The target is a DUF1963 domain-containing protein from Pseudomonadota.

Target sequence: MKLFKKLFGGLKTPTSTMGTSPSIHLLIAEPTVTPGACADTRFGGTPSVNEGFAWPTCKGCASPLQFLGQIRPTGAQHLHLIFMCDENPGECGQWEADGGANAVVCVPVNDLHVAALPSAGQVTRGTGYGARVEPTQAVDYTQAHNAFSGRRRDVLGQLGGAPCWLQAEQTPSCNHCNAPMRFVAQLEPGPDHTTEMNFAGGCAYLFECDCSGVSAKFLWQC

Starting minibinder sequence: PRYRKERKPPDPGRSETEKQIFWLLQRLSDLADAIATGEASDPDEIEYVLRRMKIAIAQIKGLL

Modelled complex:
Amino acid sequence: MKLFKKLFGGLKTPTSTMGTSPSIHLLIAEPTVTPGACADTRFGGTPSVNEGFAWPTCKGCASPLQFLGQIRPTGAQHLHLIFMCDENPGECGQWEADGGANAVVCVPVNDLHVAALPSAGQVTRGTGYGARVEPTQAVDYTQAHNAFSGRRRDVLGQLGGAPCWLQAEQTPSCNHCNAPMRFVAQLEPGPDHTTEMNFAGGCAYLFECDCSGVSAKFLWQC
Amino acid sequence: PRYRKERKPPDPGRSETEKQIFWLLQRLSDLADAIATGEASDPDEIEYVLRRMKIAIAQIKGLL
């Protein structure tokens, strides 16, 4: 009995699930955003950009894409600016990673300024909000989402971990190296249904690759 | 996601395209059921459901 307590890690060795269980990092909506350009994860408003930024356009309808939000991967020195066509919902293939009706612009976090808006188009969302990261212990994103103690719609998604696919596995390949891209974030439509991101009520998924500089792809399922 | 019912996944032996079509068809069935049962009953809510169904149909057509 006394020797058991001295044997550190005897028969009570943690199971692989305890030692390898993922830490889920929830993105939680914050009503306050820092004015101006910043390198923080936030949604709505205007993108934070570098010199030479060109506002992306839809390959389906040629309209300027709507800015959805910007995501800073944990510890990254780059920012993903996410744009999606909102002129003709569902008609430009907005859910497709490679269709050209959405775009991710990757910028370094230095020398950011507020982008100038295009003169026309549905280029901004009707609301703006920040995000905080809440680490939690859960077996997967679904469990973490369901266990959140605050308002359920304030769960904006997850940062890192593994995607929780609504339909089927759909990890995109990098255009440069053809390898499966690394998962960055999963996004819910947003905390206010009147200004939500138009994923047809589903979830979006952001992936990146750094084989030839940082590139990213964005897709959604419903 | 609104109106999504819990469902068993498709046969693991199906292709990824077949699995995607399977889930999109289940999505369509759940959305139609929301109108049929009255879960979505006011005009704005029915419009929301119909718009989602149109998108799911477009996704299936892109996979064919």
């Amino acid at each position: 009995m006394k020797l058991f307590k001295k044997l550190f890690g005897g028969l009570k060795t943690p199971t692989s699930t305890m030692g390898t269980s993922p830490s889920i990092h929830l993105l939680i909506a914050e009503p306050t955003v820092t004015p101006g350009a910043c390198a923080d994860t936030r949604f709505g408003g205007t993108p934070s950009v570098n010199e030479g930024f060109a506002w992306p356009t839809c390959k389906g309808c040629a309209s300027p894409l709507q800015f959805l939000g910007q995501i800073r991967p944990t510890g990254a020195q780059h920012l993903h600016l996410i744009f999606m066509c909102d002129e003709n919902p569902g008609e430009c293939g907005q859910w497709e990673a490679d269709g050209g009706a959405n775009a991710v612009v990757c910028v370094p976090v230095n020398d950011l300024h507020v982008a100038a808006l295009p003169s026309a188009g549905q280029v901004t969302r009707g609301t703006g909000y920040g995000a905080r990261v809440e680490p939690t212990q859960a077996v997967d994103y679904t469990q973490a989402h369901n266990a959140f103690s605050g308002r359920r719609r304030d769960v904006l998604g997850q940062l890192g971990g593994a995607p929780c696919w609504l339909q089927a596995e759909q990890t995109p390949s990098c255009n440069h190296c053809n390898a499966p891209m690394r998962f960055v974030a999963q996004l819910e439509p947003g905390p206010d249904h009147t200004t939500e991101m138009n994923f047809a009520g589903g979830c979006a998924y952001l992936f990146e690759c750094d084989c030839s500089g940082v590139s990213a792809k964005f897709l959604w399922q419903c | 996601p609104r109106y999504r019912k819990e469902r068993k996944p498709p046969d693991p032996g199906r292709s990824e395209t077949e699995k995607q079509i399977f889930w999109l068809l289940q999505r369509l069935s759940d959305l139609a059921d929301a109108i049929a049962t009255g879960e979505a009953s006011d005009p704005d809510e029915i419009e929301y459901v119909l718009r989602r169904m149109k998108i799911a149909i477009a996704q299936i057509k892109g996979l064919l």

The site lies mostly on the target's loops. It combines nonpolar surface at Pro89, Trp95, Ala200 and Trp220 with polar and charged residues such as Asp86, Glu91, Gln167, His193 and Glu196, and it includes the terminal Cys222. The 64-residue binder, in which all mutations were made, approached it with two helices and an N-terminal loop. All structures were predicted, and the binding outcomes were computed from their interfaces rather than measured.

## Variant 1: Glu16 to Gly

The predicted effect of Glu16 to Gly on the starting design's affinity was detrimental. Glu16, in the first helix, had only grazed the target's Ala168 and Glu169, yet the variant could not be placed reliably. Such light contacts explain little; flexible glycine may have destabilized the helix.

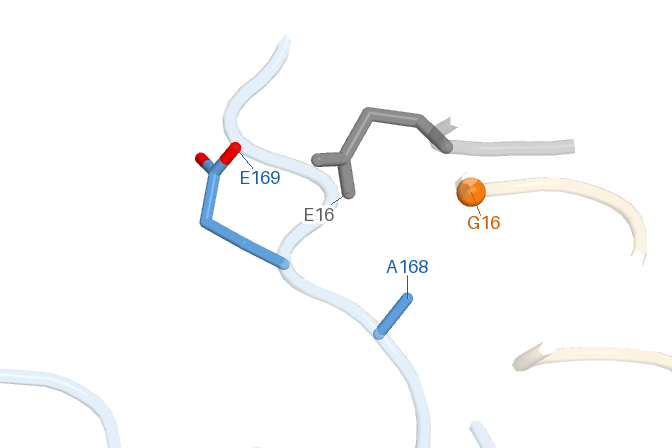
Glu16 to Gly, with the old side chain in gray, the new residue in orange and the target's Ala168 and Glu169 in blue. These views use one predicted model apiece and draw its polar contacts as dashes; some don't hold up in repeat predictions, and the text doesn't count them.

## Variant 2: Trp23 to Glu

Trp23 to Glu rendered the binder far less potent at binding the target in the prediction. From the first helix, tryptophan had rested against the target's Gln167 and hydrogen-bonded to its backbone. No dependable pose emerged with glutamate, plausibly because it has neither a broad ring nor a side-chain hydrogen-bond donor.

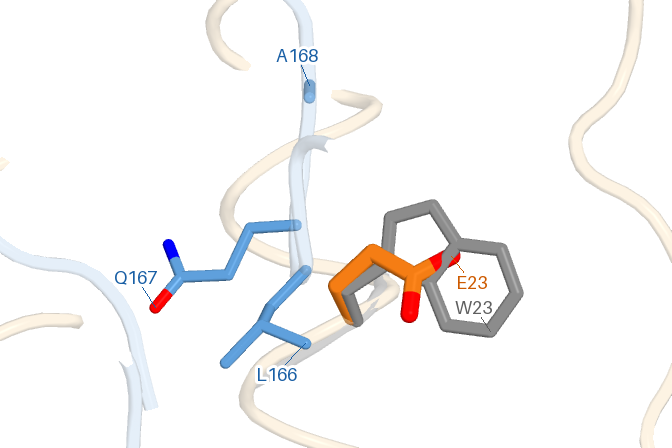
Trp23 to Glu, laid onto the earlier pose beside the target's Leu166, Gln167 and Ala168.

## Variant 3: Trp23 to Ser

Introduced into the binder, Trp23 to Ser gave a severely compromised predicted affinity, and the binding mode was again uncertain. Serine can donate a hydrogen bond but is probably too short to cover the target's Gln167. Since a neutral replacement also fared badly, loss of the ring is a likelier common cause than charge.

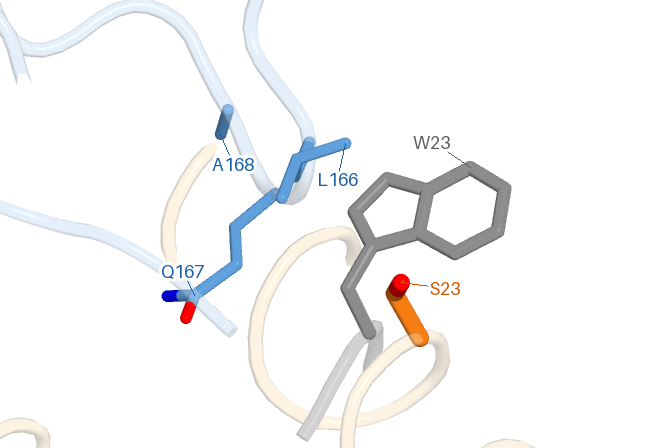
Trp23 to Ser, superimposed on the earlier pose with the target's Leu166, Gln167 and Ala168.

## Variant 4: Ala58 to Tyr

Ala58 to Tyr was expected to weaken binding. Alanine, in the second helix, had lain just within reach of the target's Gly90 and Trp95, and tyrosine yielded no convincing placement. Its ring may have been too large for that space. The starting design remained the running best.

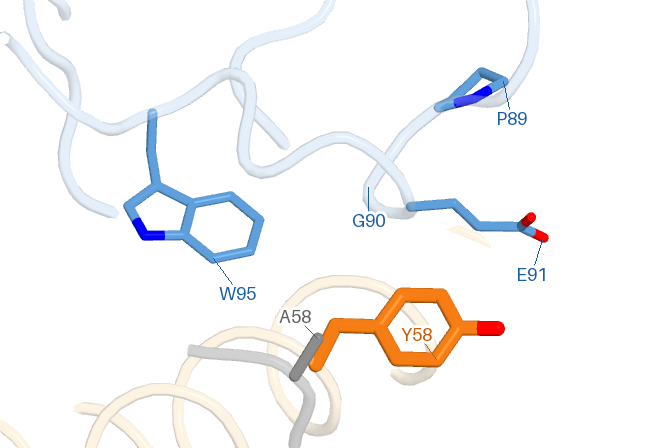
Ala58 to Tyr near the target's Pro89, Gly90, Glu91 and Trp95.

## Variant 5: Arg52 to Thr

With Arg52 to Thr, binding was predicted to be better. Arginine, in the second helix, had formed a salt bridge with the target's Glu196 and both packed against the target's Ala200 and hydrogen-bonded to its backbone. Threonine kept only the packing, and the binder shifted. A shorter side chain may have let the helix settle more favorably, outweighing the lost polar bonds. Thr52 was carried forward.

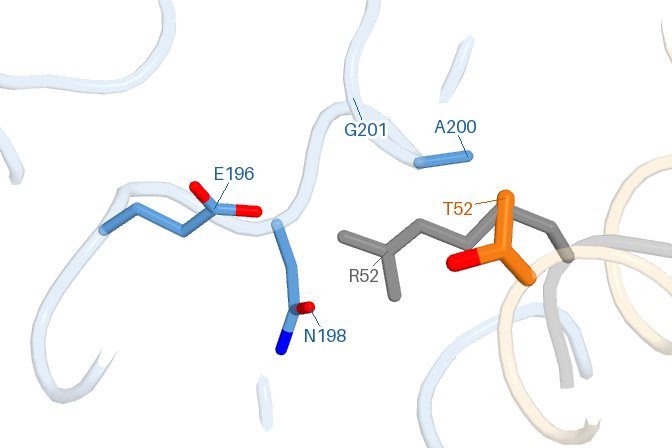
Arg52 to Thr beside the target's Glu196, Asn198, Ala200 and Gly201.

## Variant 6: Arg2 to Gln, Trp23 to His, Gln59 to Trp

No net effect on affinity was expected from Arg2 to Gln, Trp23 to His and Gln59 to Trp together. In a shifted pose, binder loop residue 2 moved from the target's His193 to its Arg153. His23 still lay against the target's Gln167, but now also met the target's Cys222 and hydrogen-bonded to that backbone instead. Trp59, in the second helix, kept the target's Trp95 and added its Trp220 and Cys222.

Losses elsewhere, including the salt bridge from binder Lys54 to target Glu91, may have offset the gains. None of the three mutations was kept.

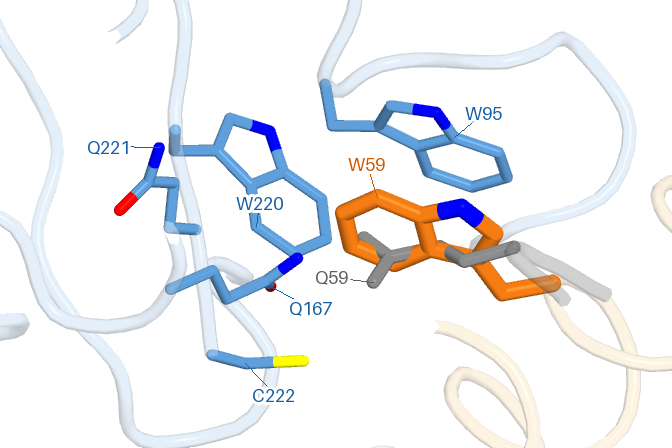
Gln59 to Trp among the target's Trp95, Gln167, Trp220 and Cys222.

## Variant 7: Ala58 to Val

Ala58 to Val made the modelled binder more potent at binding the target. In the running best, alanine sat against the target's Trp95; valine met the target's Glu91 instead as the pose moved. Binder Pro1 reached target Cys203 and binder Arg2 bonded to the backbone of target Gly190, while the binder's Trp23 hydrogen bond and Lys54 salt bridge were lost. Modest bulk seems to suit this position better than a large ring, although tyrosine was tried in an earlier design. Val58 was retained.

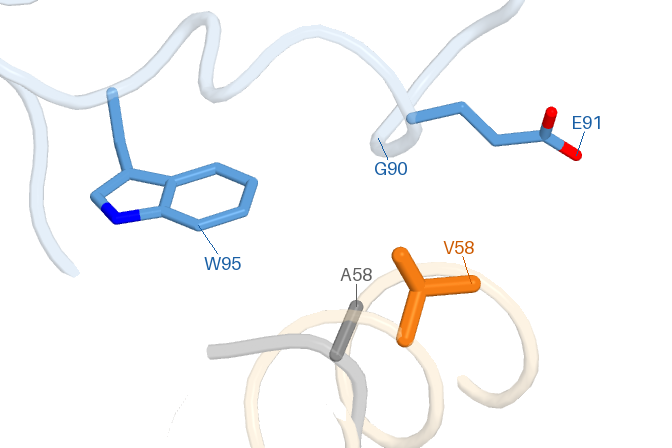
Ala58 to Val beside the target's Gly90, Glu91 and Trp95.

## Variant 8: Ala56 to Val

Introducing Ala56 to Val improved the computed affinity. Alanine, in the second helix, had no consistent target contact, whereas valine brushed the target's Ala200 and Cys222. Binder Arg4 also gained a hydrogen bond to the backbone of target Leu166, and binder Gln59 reached target Trp220. Valine may have filled a small gap and steadied these contacts. This variant became the running best.

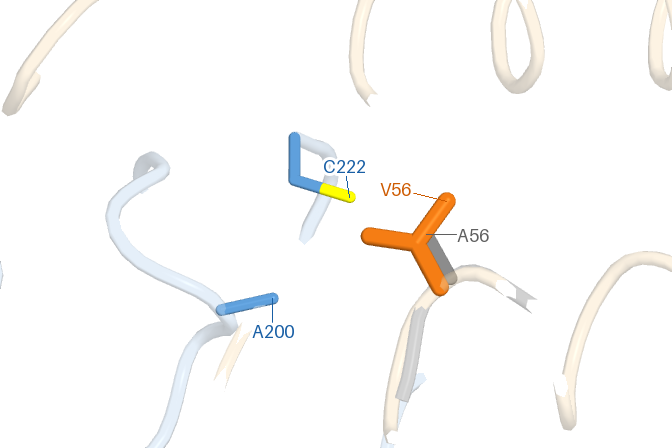
Ala56 to Val with the target's Ala200 and Cys222.

## Variant 9: Val56 to Tyr

Val56 to Tyr was expected to weaken binding greatly. Tyrosine made fuller contact than valine, pressing on the target's Cys222 and hydrogen-bonding to its backbone. However, the pose changed, and binder Pro1 left the target's Gly202 and Cys203. Making room for the ring probably cost more across the interface than it gained locally.

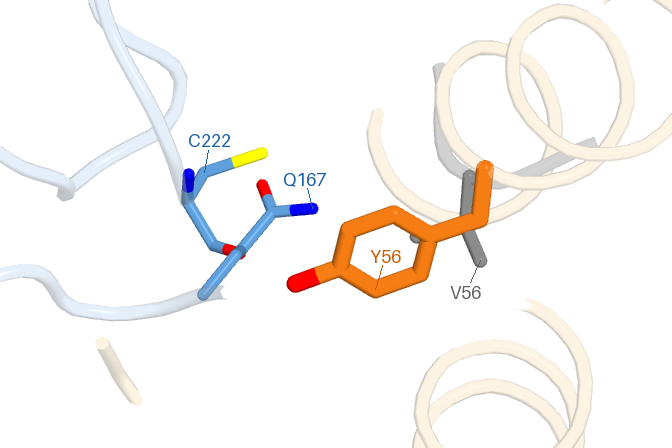
Val56 to Tyr near the target's Gln167 and Cys222, with the old binder laid onto the new pose.

## Variant 10: Ile55 to Leu

With Ile55 to Leu, predicted binding was comparable. Both side chains reached from the second helix to the target's Pro89 and Ala200, and leucine added its Gly90 and Trp220. This largely nonpolar patch appeared to accept either shape, and Ile55 stayed.

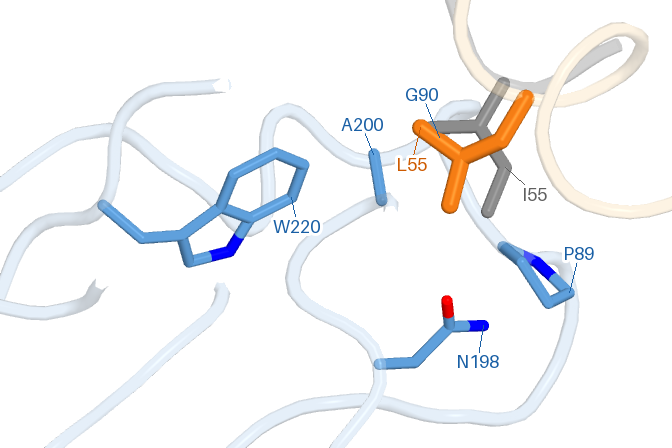
Ile55 to Leu among the target's Pro89, Gly90, Ala200 and Trp220.

## Variant 11: Arg27 to Leu

The computed effect of Arg27 to Leu on affinity was strongly detrimental. Arginine, in the first helix, had donated hydrogen bonds to the backbone of the target's Ala200 and Gly201. Leucine preserved only the packing against the target's Cys222, while binder Arg4 lost target Leu166 and binder Gln59 lost target Trp220. Removing those backbone bonds with nothing to replace them may explain the drop.

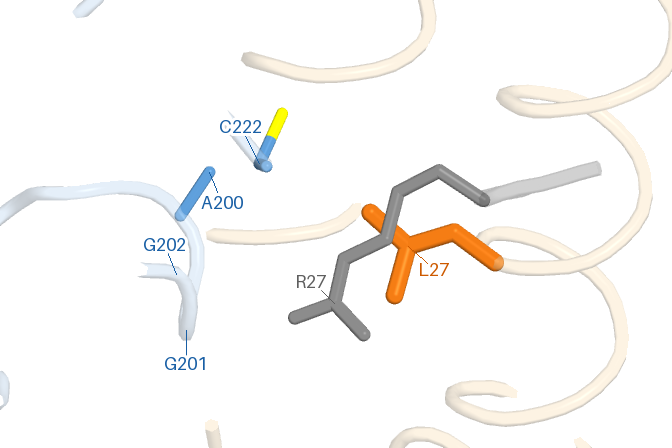
Arg27 to Leu beside the target's Ala200, Gly201, Gly202 and Cys222.

## Variant 12: Gln20 to Met, Arg27 to Ala, Thr52 to Gly

Together, Gln20 to Met, Arg27 to Ala and Thr52 to Gly rendered the binder more potent in predicted binding. Met20, in the first helix, gave up a hydrogen bond to the target's Gln167. Ala27 lost arginine's backbone bonds but still met the target's Cys222, and Gly52 only skimmed the target's Asn198 and Ala200.

The gains lay elsewhere. Binder Arg4 formed a salt bridge with target Glu188 and bonded to the backbone of target Gly201, and binder Leu31 settled against target Ala200. Smaller residues may have allowed Arg4 to take over part of Arg27's role, which had not happened with Leu27. No single mutation can be credited, and all three were carried forward.

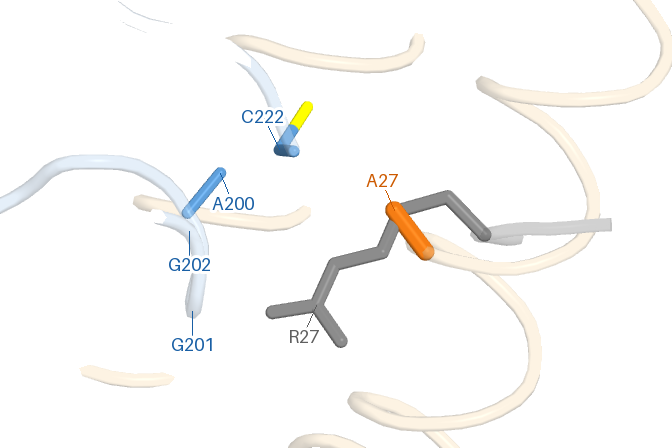
Arg27 to Ala with the target's Ala200, Gly201, Gly202 and Cys222.

## Variant 13: Glu45 to Asp

Once introduced, Glu45 to Asp left the predicted affinity badly compromised. Glutamate, early in the second helix, had leaned on the target's His193, and the aspartate variant had no trustworthy pose. Aspartate keeps the charge but holds it closer to the backbone and favors helices less. Either could matter, but the contacts alone do not explain so large a loss.

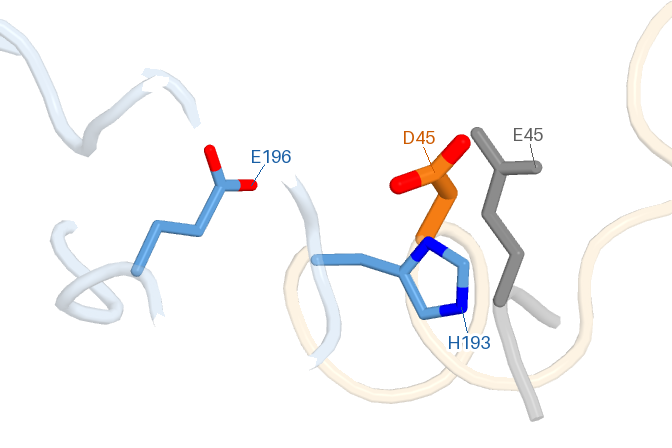
Glu45 to Asp, laid onto the earlier pose near the target's His193 and Glu196.

## Variant 14: Gln59 to Tyr

Gln59 to Tyr was expected to leave binding as it was. Both residues packed against the target's Trp95 and hydrogen-bonded to it, so tyrosine apparently did the same job. A new contact between binder Lys54 and target Pro89 brought no clear benefit, and Gln59 remained.

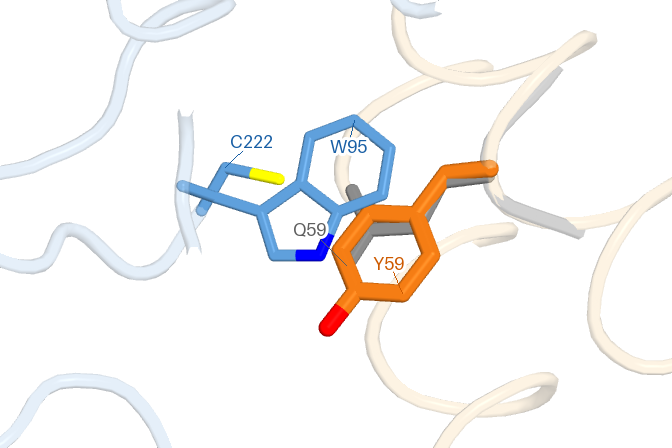
Gln59 to Tyr beside the target's Trp95 and Cys222.

## Variant 15: Arg2 to Lys, Glu45 to Ser, Arg51 to Val

With Arg2 to Lys, Glu45 to Ser and Arg51 to Val, modelled binding was comparable to the running best. Lys2 preserved a salt bridge to the target's Glu196 and stayed near the like charge of its Arg153. Val51, in the second helix, kept contact with the target's Pro89 but lost the salt bridge and backbone bond to its Asp86.

Ser45 scarcely reached the target's His193, while binder Asp44 now packed there, perhaps compensating. Shortening binder residue 45 was therefore tolerable in this combination. The mutations were not adopted.

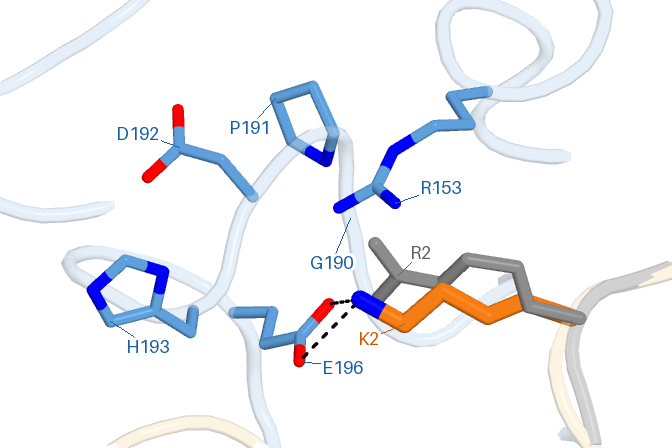
Arg2 to Lys near the target's Arg153, His193 and Glu196.

## Variant 16: Arg2 to Trp, Asp44 to Thr, Tyr48 to His

Little effect on affinity was expected from Arg2 to Trp, Asp44 to Thr and Tyr48 to His. Trp2 lay against the target's Arg153, removing both the like-charge pairing and the salt bridge to its Glu196. In the second helix, Thr44 made only glancing contact with the target's His193, as aspartate had. His48 kept tyrosine's hydrogen bonds and packing with the target's Glu196 and Asn198, but lost its His193 and Met197 contacts. The retained interactions may have sufficed, and the running best was unchanged.

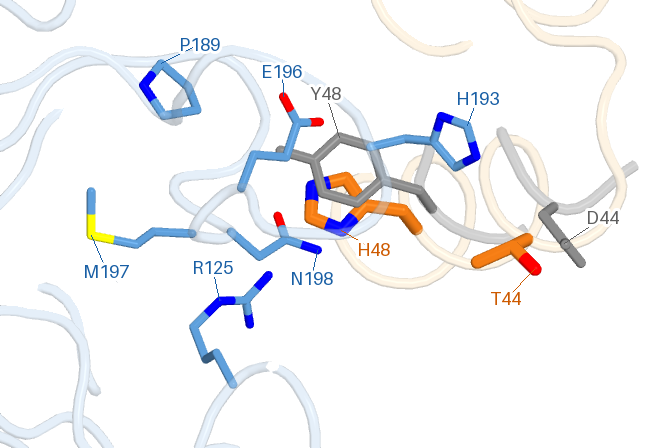
Tyr48 to His and Asp44 to Thr near the target's His193, Glu196, Met197 and Asn198.

## The overall best and the target's preferences

Variant 12 was the overall best, with predicted binding far better than the start. It differed from the start by Met20, Ala27, Gly52, Val56 and Val58.

Final sequence: PRYRKERKPPDPGRSETEKMIFWLLQALSDLADAIATGEASDPDEIEYVLRGMKIVIVQIKGLL

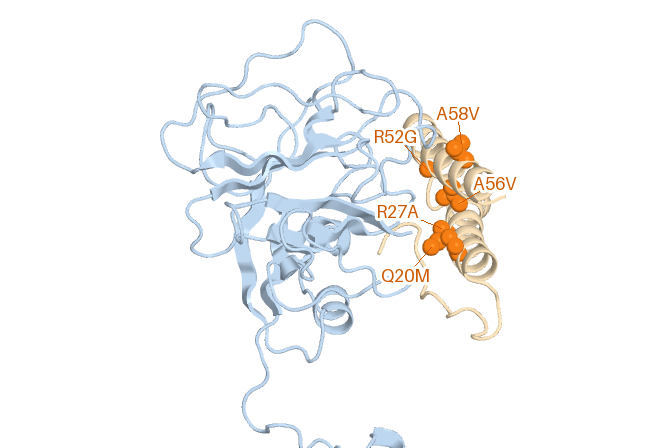
The final complex, with the target in pale blue, the binder in pale orange and the side chains that differ from the start as orange spheres.

In this confidently predicted interface, the binder's second helix supplied many of the contacts. Tyr48 engaged the target loop from His193 to Asn198, Arg51 paired with target Asp86, and Ile55, Val58 and Gln59 covered the target surface around Gly90 and Trp95. Elsewhere, binder Trp23 lay on target Gln167, and binder Arg4 bridged target Glu188 and the backbone of target Gly201 and Gly202.

The predictions favor a ring at binder position 23, an aliphatic side chain at 55, valine at 56 and 58, and a small residue at 52. Position 59 accepted glutamine or tyrosine, while changes at 2, 44, 48 and 51 were tolerated in the combinations tried. At 27, they favor either arginine bonding to the target backbone or alanine accompanied by Met20 and Gly52. They argue against glycine at 16, glutamate or serine at 23, leucine alone at 27, aspartate at 45, and tyrosine at 56 or 58. Around the target's Ala200 and Cys222, the overall fit appeared to matter more than any one side chain's extra contacts.